The target is dTTP/UTP pyrophosphatase, possibly only one domain of it: MRSIILASASPRRAELLRQMGVEFEVRPADIDETPGPDEQPGDYVLRLASEKALAVSRLAPEAIVLGSDTSVVIDQRILGKPATADEAATMLELLSARSHQVMTAVATAVEGFAEACLVTTHVHFRALRPDEIAAYVRSGDPMDKAGSYGIQGRGGIFVESLQGSYSAVVGLPLRETADLLARAGYPVWTTWQPGQESLNE
The starting binder, a 75-residue minibinder and the first parent: RDFVPKVDANGNIRADENFIIVVEDKNGNLIFLRYIDDKFYLIDRDTKEKTEVDPDTYLIYDADTKTLTAVPEDQ
The structures and binding outcomes described here were all computed, not measured in a laboratory.

## Mutant 1: F19D

The change replaced F19, on the binder's second strand, with aspartate. It was predicted to be damaging, and the parent stayed as it was. In the parent, the aromatic ring of F19 lay against the target's C117, D179, L180 and R183. The model gave no reliable pose for the mutant, so D19's own contacts cannot be read. A likely reason is that a small, charged side chain is a poor substitute for a ring beside nonpolar C117 and L180, even with R183 close by to attract it.

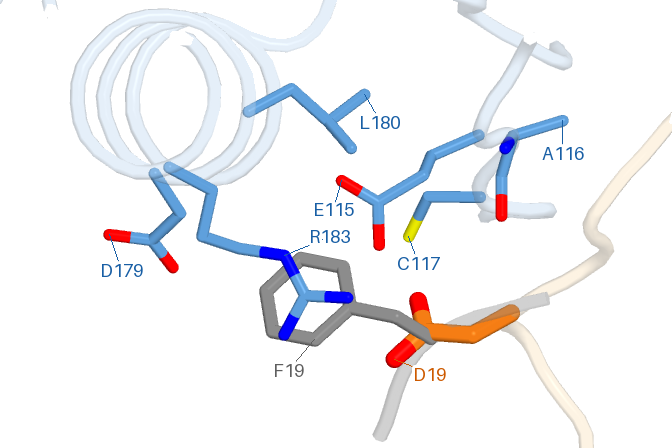
Binder change F19D near target residues E115, A116, C117, D179, L180 and R183, with the old side chain in gray, the new one in orange and the target in blue. The close-ups each come from a single predicted structure, whose polar contacts are dashed; the text follows the consensus of the predictions, so the two can differ.

## Mutant 2: L30K

Here L30, on the binder's third strand, became lysine. Computed binding went down, so L30 was kept. The leucine had rested against the target's E51. On paper, a positive charge next to that acid looks attractive, yet the predicted outcome went the other way. The mutant's placement was too uncertain to show whether K30 ever reached E51, and the contacts do not explain the loss.

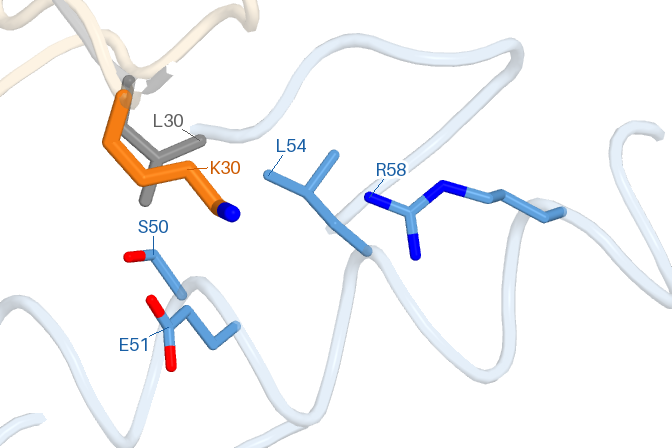
Binder change L30K near target residues S50, E51, L54 and R58.

## Mutant 3: R1I, F19E, R34L, A63V

Four binder changes were made together: R1I and A63V in loops, F19E on strand 2 and R34L on strand 3. This mutant was predicted to bind more weakly than the parent, which was retained. R1 had no steady partner and A63 only grazed the target's E111. The other two had more to lose: F19 had its contacts with C117, D179, L180 and R183, while R34 formed a salt bridge with D43 and lay against L46. Leucine cannot pair with D43 by charge, which may have contributed, but the four effects cannot be separated, and no dependable pose emerged.

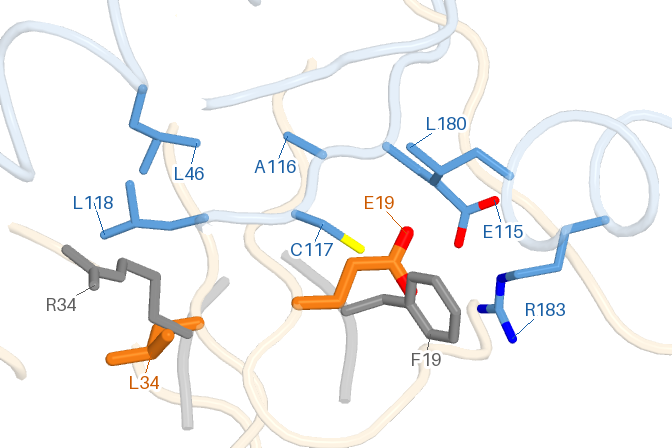
Binder changes F19E and R34L, laid onto the earlier design's pose, near target residues L46, E115, A116, C117, L118, L180 and R183.

## Mutant 4: F19E, E24Q, R34N, R45L

This mutant combined F19E and E24Q on strand 2, R34N on strand 3 and R45L in a loop. Together the changes were predicted to be harmful, and none was carried forward. In the parent, three of these binder residues made salt bridges: E24 with the target's R58, R34 with D43, and R45 with E51. R45 also sat close to R47, a like charge. Each replacement at those three positions is uncharged, so the loss of charge pairing probably mattered, though F19E was part of the same mutant. The new contacts could not be read with confidence.

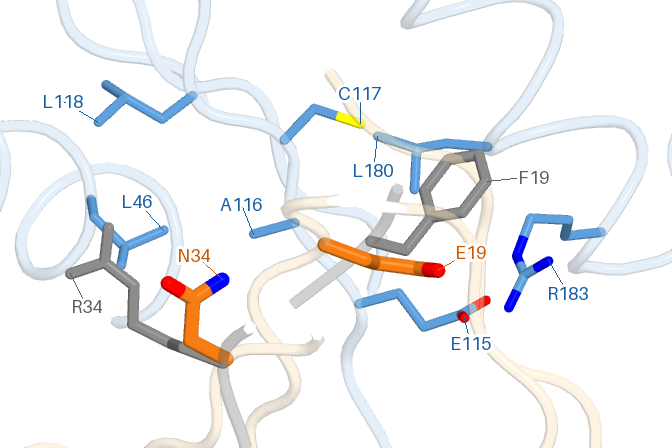
Binder changes F19E and R34N, laid onto the earlier design's pose, near target residues L46, E115, A116, C117, L118, L180 and R183.

## Mutant 5: D16T, F19V, F32M, A63S

The changes were D16T and A63S in loops, F19V on strand 2 and F32M on strand 3. As a set they lowered computed binding, and the parent stood. D16 had held a salt bridge with the target's R183, F19 had covered C117, D179, L180 and R183, F32 had touched L46 and R47, and A63 had sat at the edge of E111. Threonine carries no charge for R183, and valine is smaller than phenylalanine; either could have cost binding. With the pose unsettled and four changes at once, no single one can be blamed.

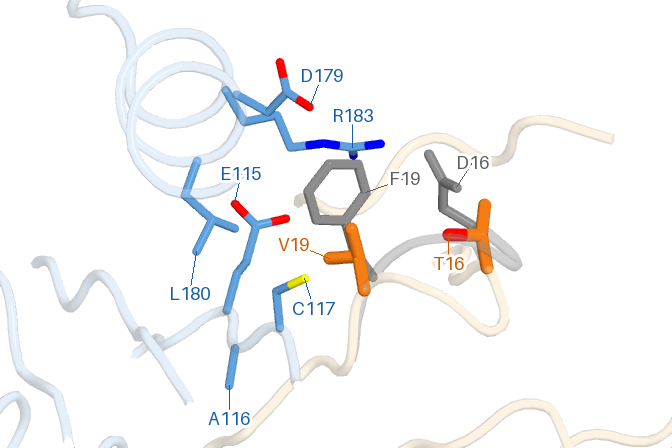
Binder changes F19V and D16T near target residues E115, A116, C117, D179, L180 and R183.

## Mutant 6: I20K

I20, in the middle of the binder's second strand, was changed to lysine. The mutant was predicted to bind more weakly, leaving the parent in place. The isoleucine side chain had lain against the target's L46, while its backbone hydrogen-bonded to the backbone of A116. Lysine could in principle keep the backbone bond, but its charge is probably unwelcome beside a nonpolar leucine. The model did not place K20 firmly enough to check either contact.

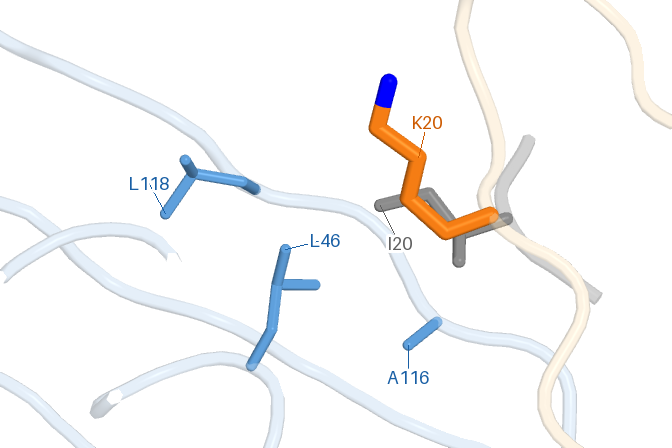
Binder change I20K near target residues L46, A116 and L118.

## Mutant 7: F3K, F19N, I20M, V22W

F3K on the first strand was combined with F19N, I20M and V22W on the second. The combination was predicted to be damaging, so all four original residues remained. F3 had touched the target's A182; F19 had its group of four contacts; I20 had met L46; and V22 had sat against S50 and A114. I20 and V22 also paired through their backbones with A116 and A114. Two aromatic rings were lost and a much bulkier one was introduced at position 22, any of which may have hurt. The uncertain pose does not show which did.

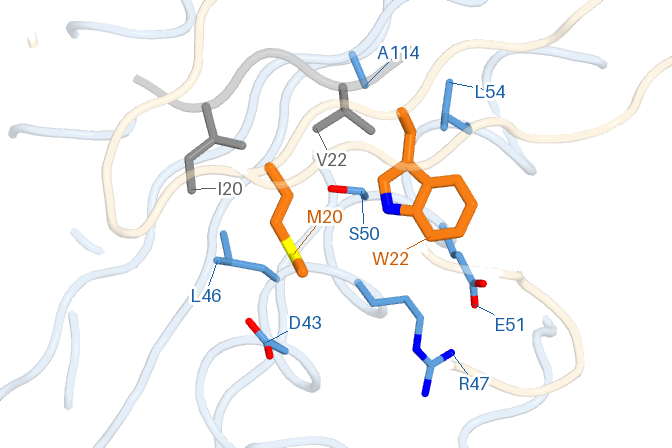
Binder changes V22W and I20M near target residues D43, L46, R47, S50, E51, L54 and A114.

## Mutant 8: F32M

F32, on strand 3, was changed to methionine by itself. Computed binding went up by a large margin, and M32 was carried into a new parent. Oddly, the position lost its own contacts: F32 had touched the target's L46 and R47, whereas M32 had no steady partner. Instead, the whole pose shifted. F3 now reached F113, and N18 touched L118 and paired with it backbone to backbone. In exchange, I13 let go of F113, F19 of R183 and I21 of E115. Perhaps removing the rigid ring allowed the binder to settle differently.

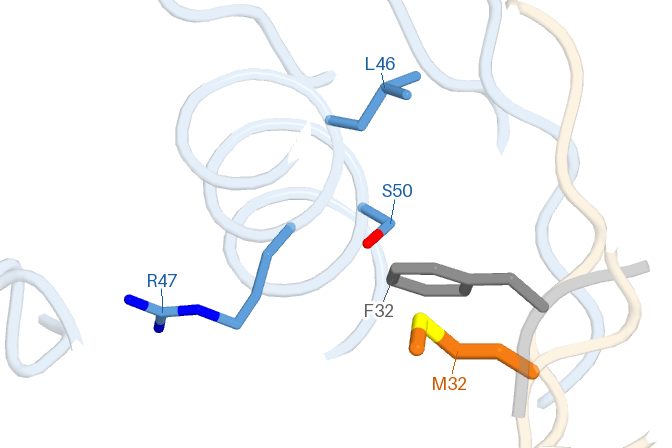
Binder change F32M near target residues L46, R47 and S50.

## Mutant 9: E24K

In the new parent, E24 on strand 2 was changed to lysine, reversing its charge. This was predicted to be severely damaging, and E24 was kept. The glutamate had formed a salt bridge with the target's R58, touched G112 and shared a backbone-to-backbone hydrogen bond with it. K24 held none of these contacts. The pose moved, and F3 lost F113, F19 lost E115 and I20 lost its side-chain contact with A116. The simplest explanation is repulsion between lysine and R58, both positively charged.

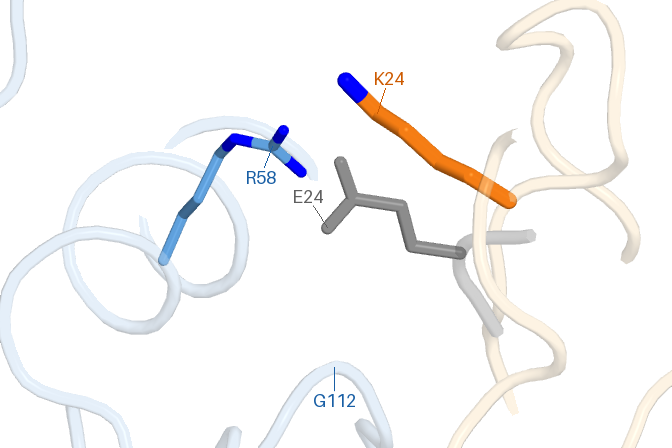
Binder change E24K near target residues R58 and G112.

## Mutant 10: R45K

R45, in a loop, became lysine, which keeps the positive charge. The change was predicted to be tolerated, with binding about the same, and the parent was not replaced. R45 had bridged to the target's E51 while lying against R47, a like charge. K45 stayed only at the margins of both residues. Elsewhere, the backbone of N12 gained a hydrogen bond to R183. Keeping the charge near E51 may be why so little changed.

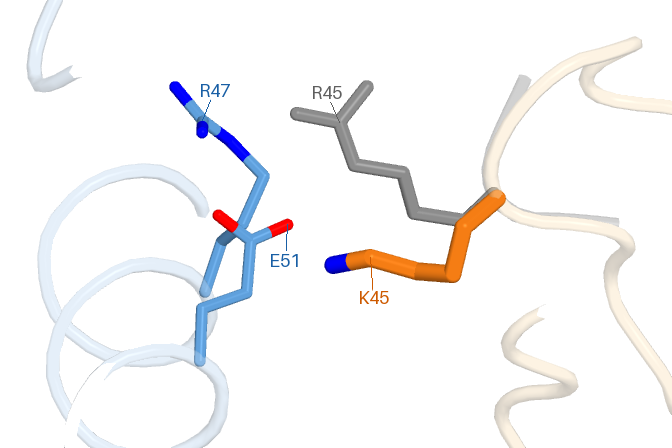
Binder change R45K near target residues R47 and E51.

## Mutant 11: R1H

The first binder residue, R1, was changed to histidine. The mutant was predicted to bind far more weakly, so R1 stayed. This is hard to account for: in the parent, R1 had only a marginal contact with the target's E111, and H1 had no trustworthy pose. Histidine carries less positive charge than arginine at neutral pH, but the contacts do not explain so large a drop.

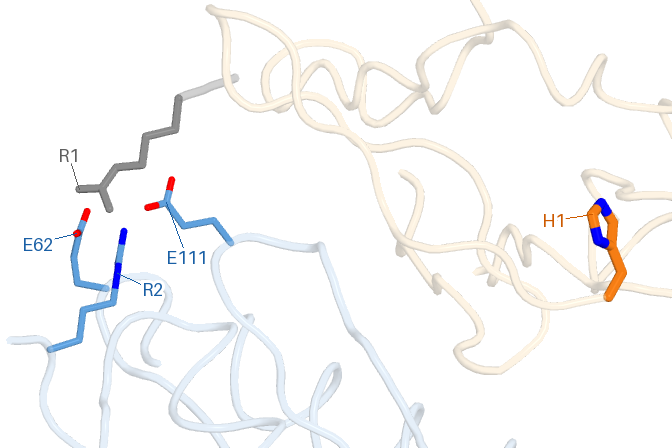
Binder change R1H, laid onto the earlier design's pose, near target residues R2, E62 and E111.

## Mutant 12: V22I

V22, on strand 2, was changed to isoleucine, which is larger by a single carbon. Even so, computed binding fell sharply, and valine was retained. V22 had touched the target's S50 and L54 and paired through its backbone with A114. The extra bulk may not have fitted in this space, although the mutant's pose was too doubtful to confirm a clash.

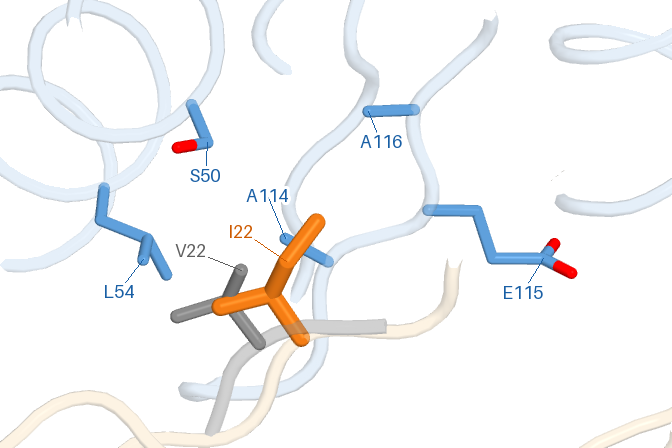
Binder change V22I near target residues S50, L54, A114, E115 and A116.

## Mutant 13: I20M

I20 was changed to methionine, this time alone. It was predicted to be advantageous, and M20 joined M32 in the new parent. M20 kept the contact with the target's L46 and the backbone pairing with A116, though its side chain no longer touched A116. The contact list therefore does not show where the gain came from. One possibility is that methionine's longer, more flexible nonpolar chain suits L46 better.

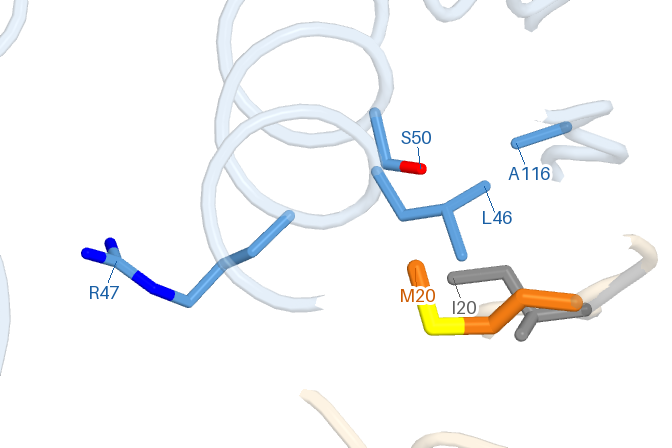
Binder change I20M near target residues L46, R47, S50 and A116.

## Mutant 14: F3A, M20V, R45Q, A63G

Four positions changed: F3A on strand 1, M20V on strand 2, and R45Q and A63G in loops. Computed binding dropped heavily, and the parent was left untouched. A3 lost F3's contact with the target's F113, Q45 lost the salt bridge with E51, and G63 lost a faint contact with E111. V20 actually held on to L46 and A116. The pose shifted as well: F19 gained D179, L180 and R183, but N18 lost its pairing with L118, V22 lost L54 and E24 lost its side-chain contact with G112. Losing both a ring and a charge pair may have outweighed those gains, but the shares of the four changes are unknown.

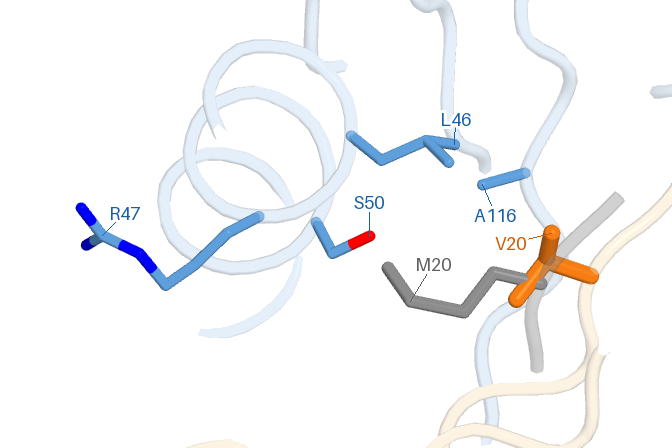
Binder change M20V near target residues L46, R47, S50 and A116.

## Mutant 15: D2K, P5V, I13P, K66R

This mutant carried D2K and P5V on strand 1, I13P in a loop and K66R on strand 7. It was predicted to bind more tightly, and all four changes passed into the new parent. Only V5 made a new contact of its own, with the target's F113. K2 and P13 had no steady partners, and R66 lost K66's slight contact with E111 and G112. Elsewhere, F3 gained V110 and E111, and R14 formed a salt bridge with D179. Against that, E24 lost its side-chain contact with G112, and the side chain of Y61 lost a hydrogen bond to that residue's backbone. The added nonpolar contact at F113 may have helped, but the credit belongs to the set.

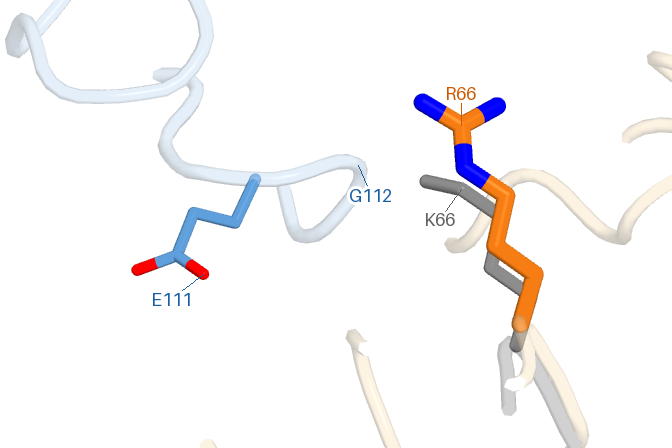
Binder change K66R near target residues E111 and G112.

## Mutant 16: V22A, E24K, L30F, R45Y

V22A and E24K on strand 2 were joined by L30F on strand 3 and R45Y in a loop. The set was predicted to be strongly harmful, and the parent held. F30 touched more of the target than L30 had, adding R47 and S50 to E51 and L54, and Y45 lay against R47. Meanwhile, A22 kept only its backbone pairing with A114, K24 lost the salt bridge with R58, and Y45 lost the one with E51. N18 also lost its pairing with L118. Extra aromatic contact apparently did not make up for the lost charge pairs, though the changes were not tested apart.

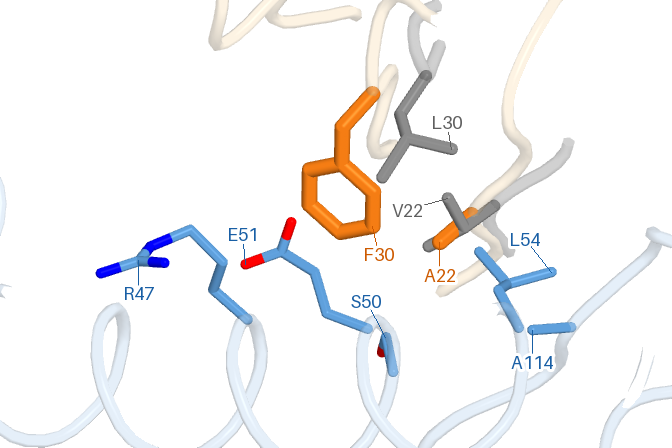
Binder changes V22A and L30F near target residues R47, S50, E51, L54 and A114.

## Mutant 17: F19T

F19 was changed to threonine on its own. The mutant was predicted to bind more weakly, and F19 remained. In this parent, the ring touched the target's E115; T19 came only marginally close to A116. M20 gained R47, but F3 lost E111, R14 lost its salt bridge with D179, and N18 lost its side-chain contact with L118. Threonine is probably too small to do the work of the ring.

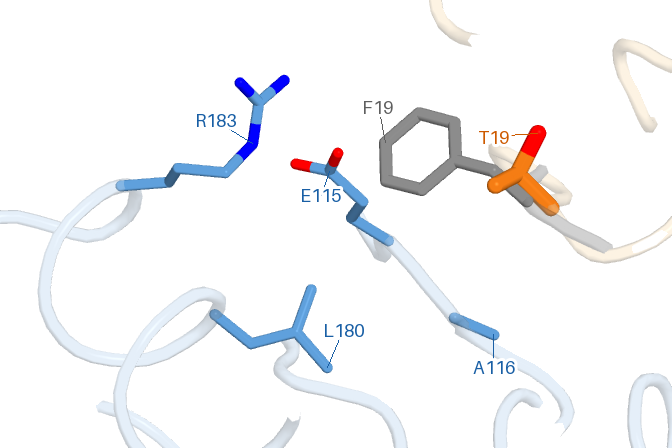
Binder change F19T near target residues E115, A116, L180 and R183.

## What this target wants from a binder

The best design overall was the parent that came out of mutant 15, carrying D2K, P5V, I13P, I20M, F32M and K66R. It was predicted to bind far more tightly than the starting binder: RKFVVKVDANGNPRADENFMIVVEDKNGNLIMLRYIDDKFYLIDRDTKEKTEVDPDTYLIYDADTRTLTAVPEDQ

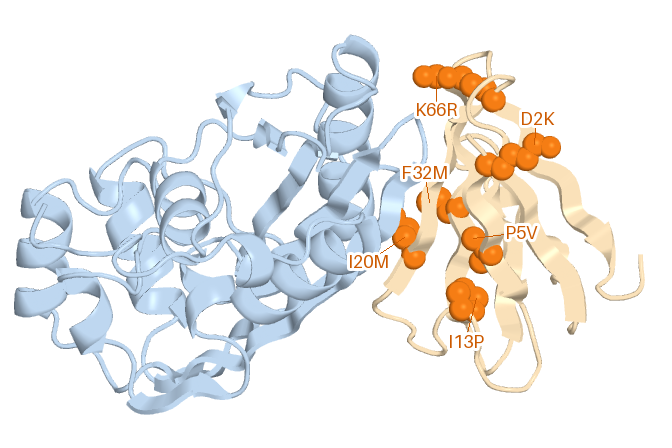
The whole final complex, with the target in pale blue, the binder in pale orange and the side chains that differ from the start shown as orange spheres.

The predictions favor a binder whose second strand pairs with the target's strand from G112 to L118. In the final model, N18, M20, V22 and E24 all form backbone hydrogen bonds there, and their side chains set further demands.

Position 19 favors a large aromatic residue. Aspartate and threonine were each worse alone, and the mutants with glutamate, valine or asparagine there also lost. Position 20 favors a flexible nonpolar chain against L46: methionine beat isoleucine, while lysine was worse. Position 22 favors valine. Isoleucine alone was far worse, and tryptophan and alanine appeared only in losing combinations.

Charge matters at the edges. Position 24 favors an acid facing R58, and lysine should be avoided there. Position 45 favors a positive charge near E51: lysine was tolerated, while leucine, glutamine and tyrosine appeared only in losing groups. R34, opposite D43, is best kept too, though it was never tested alone.

On the third strand, L30 is worth keeping, since lysine was worse and phenylalanine failed only in company. Methionine at position 32 gave a large predicted gain without steady contacts of its own, a reminder that a change can act through the whole pose. F3 and V5, both near F113, suggest that nonpolar side chains suit that patch, though neither was isolated. R1 is also best left alone, for reasons the contacts do not reveal.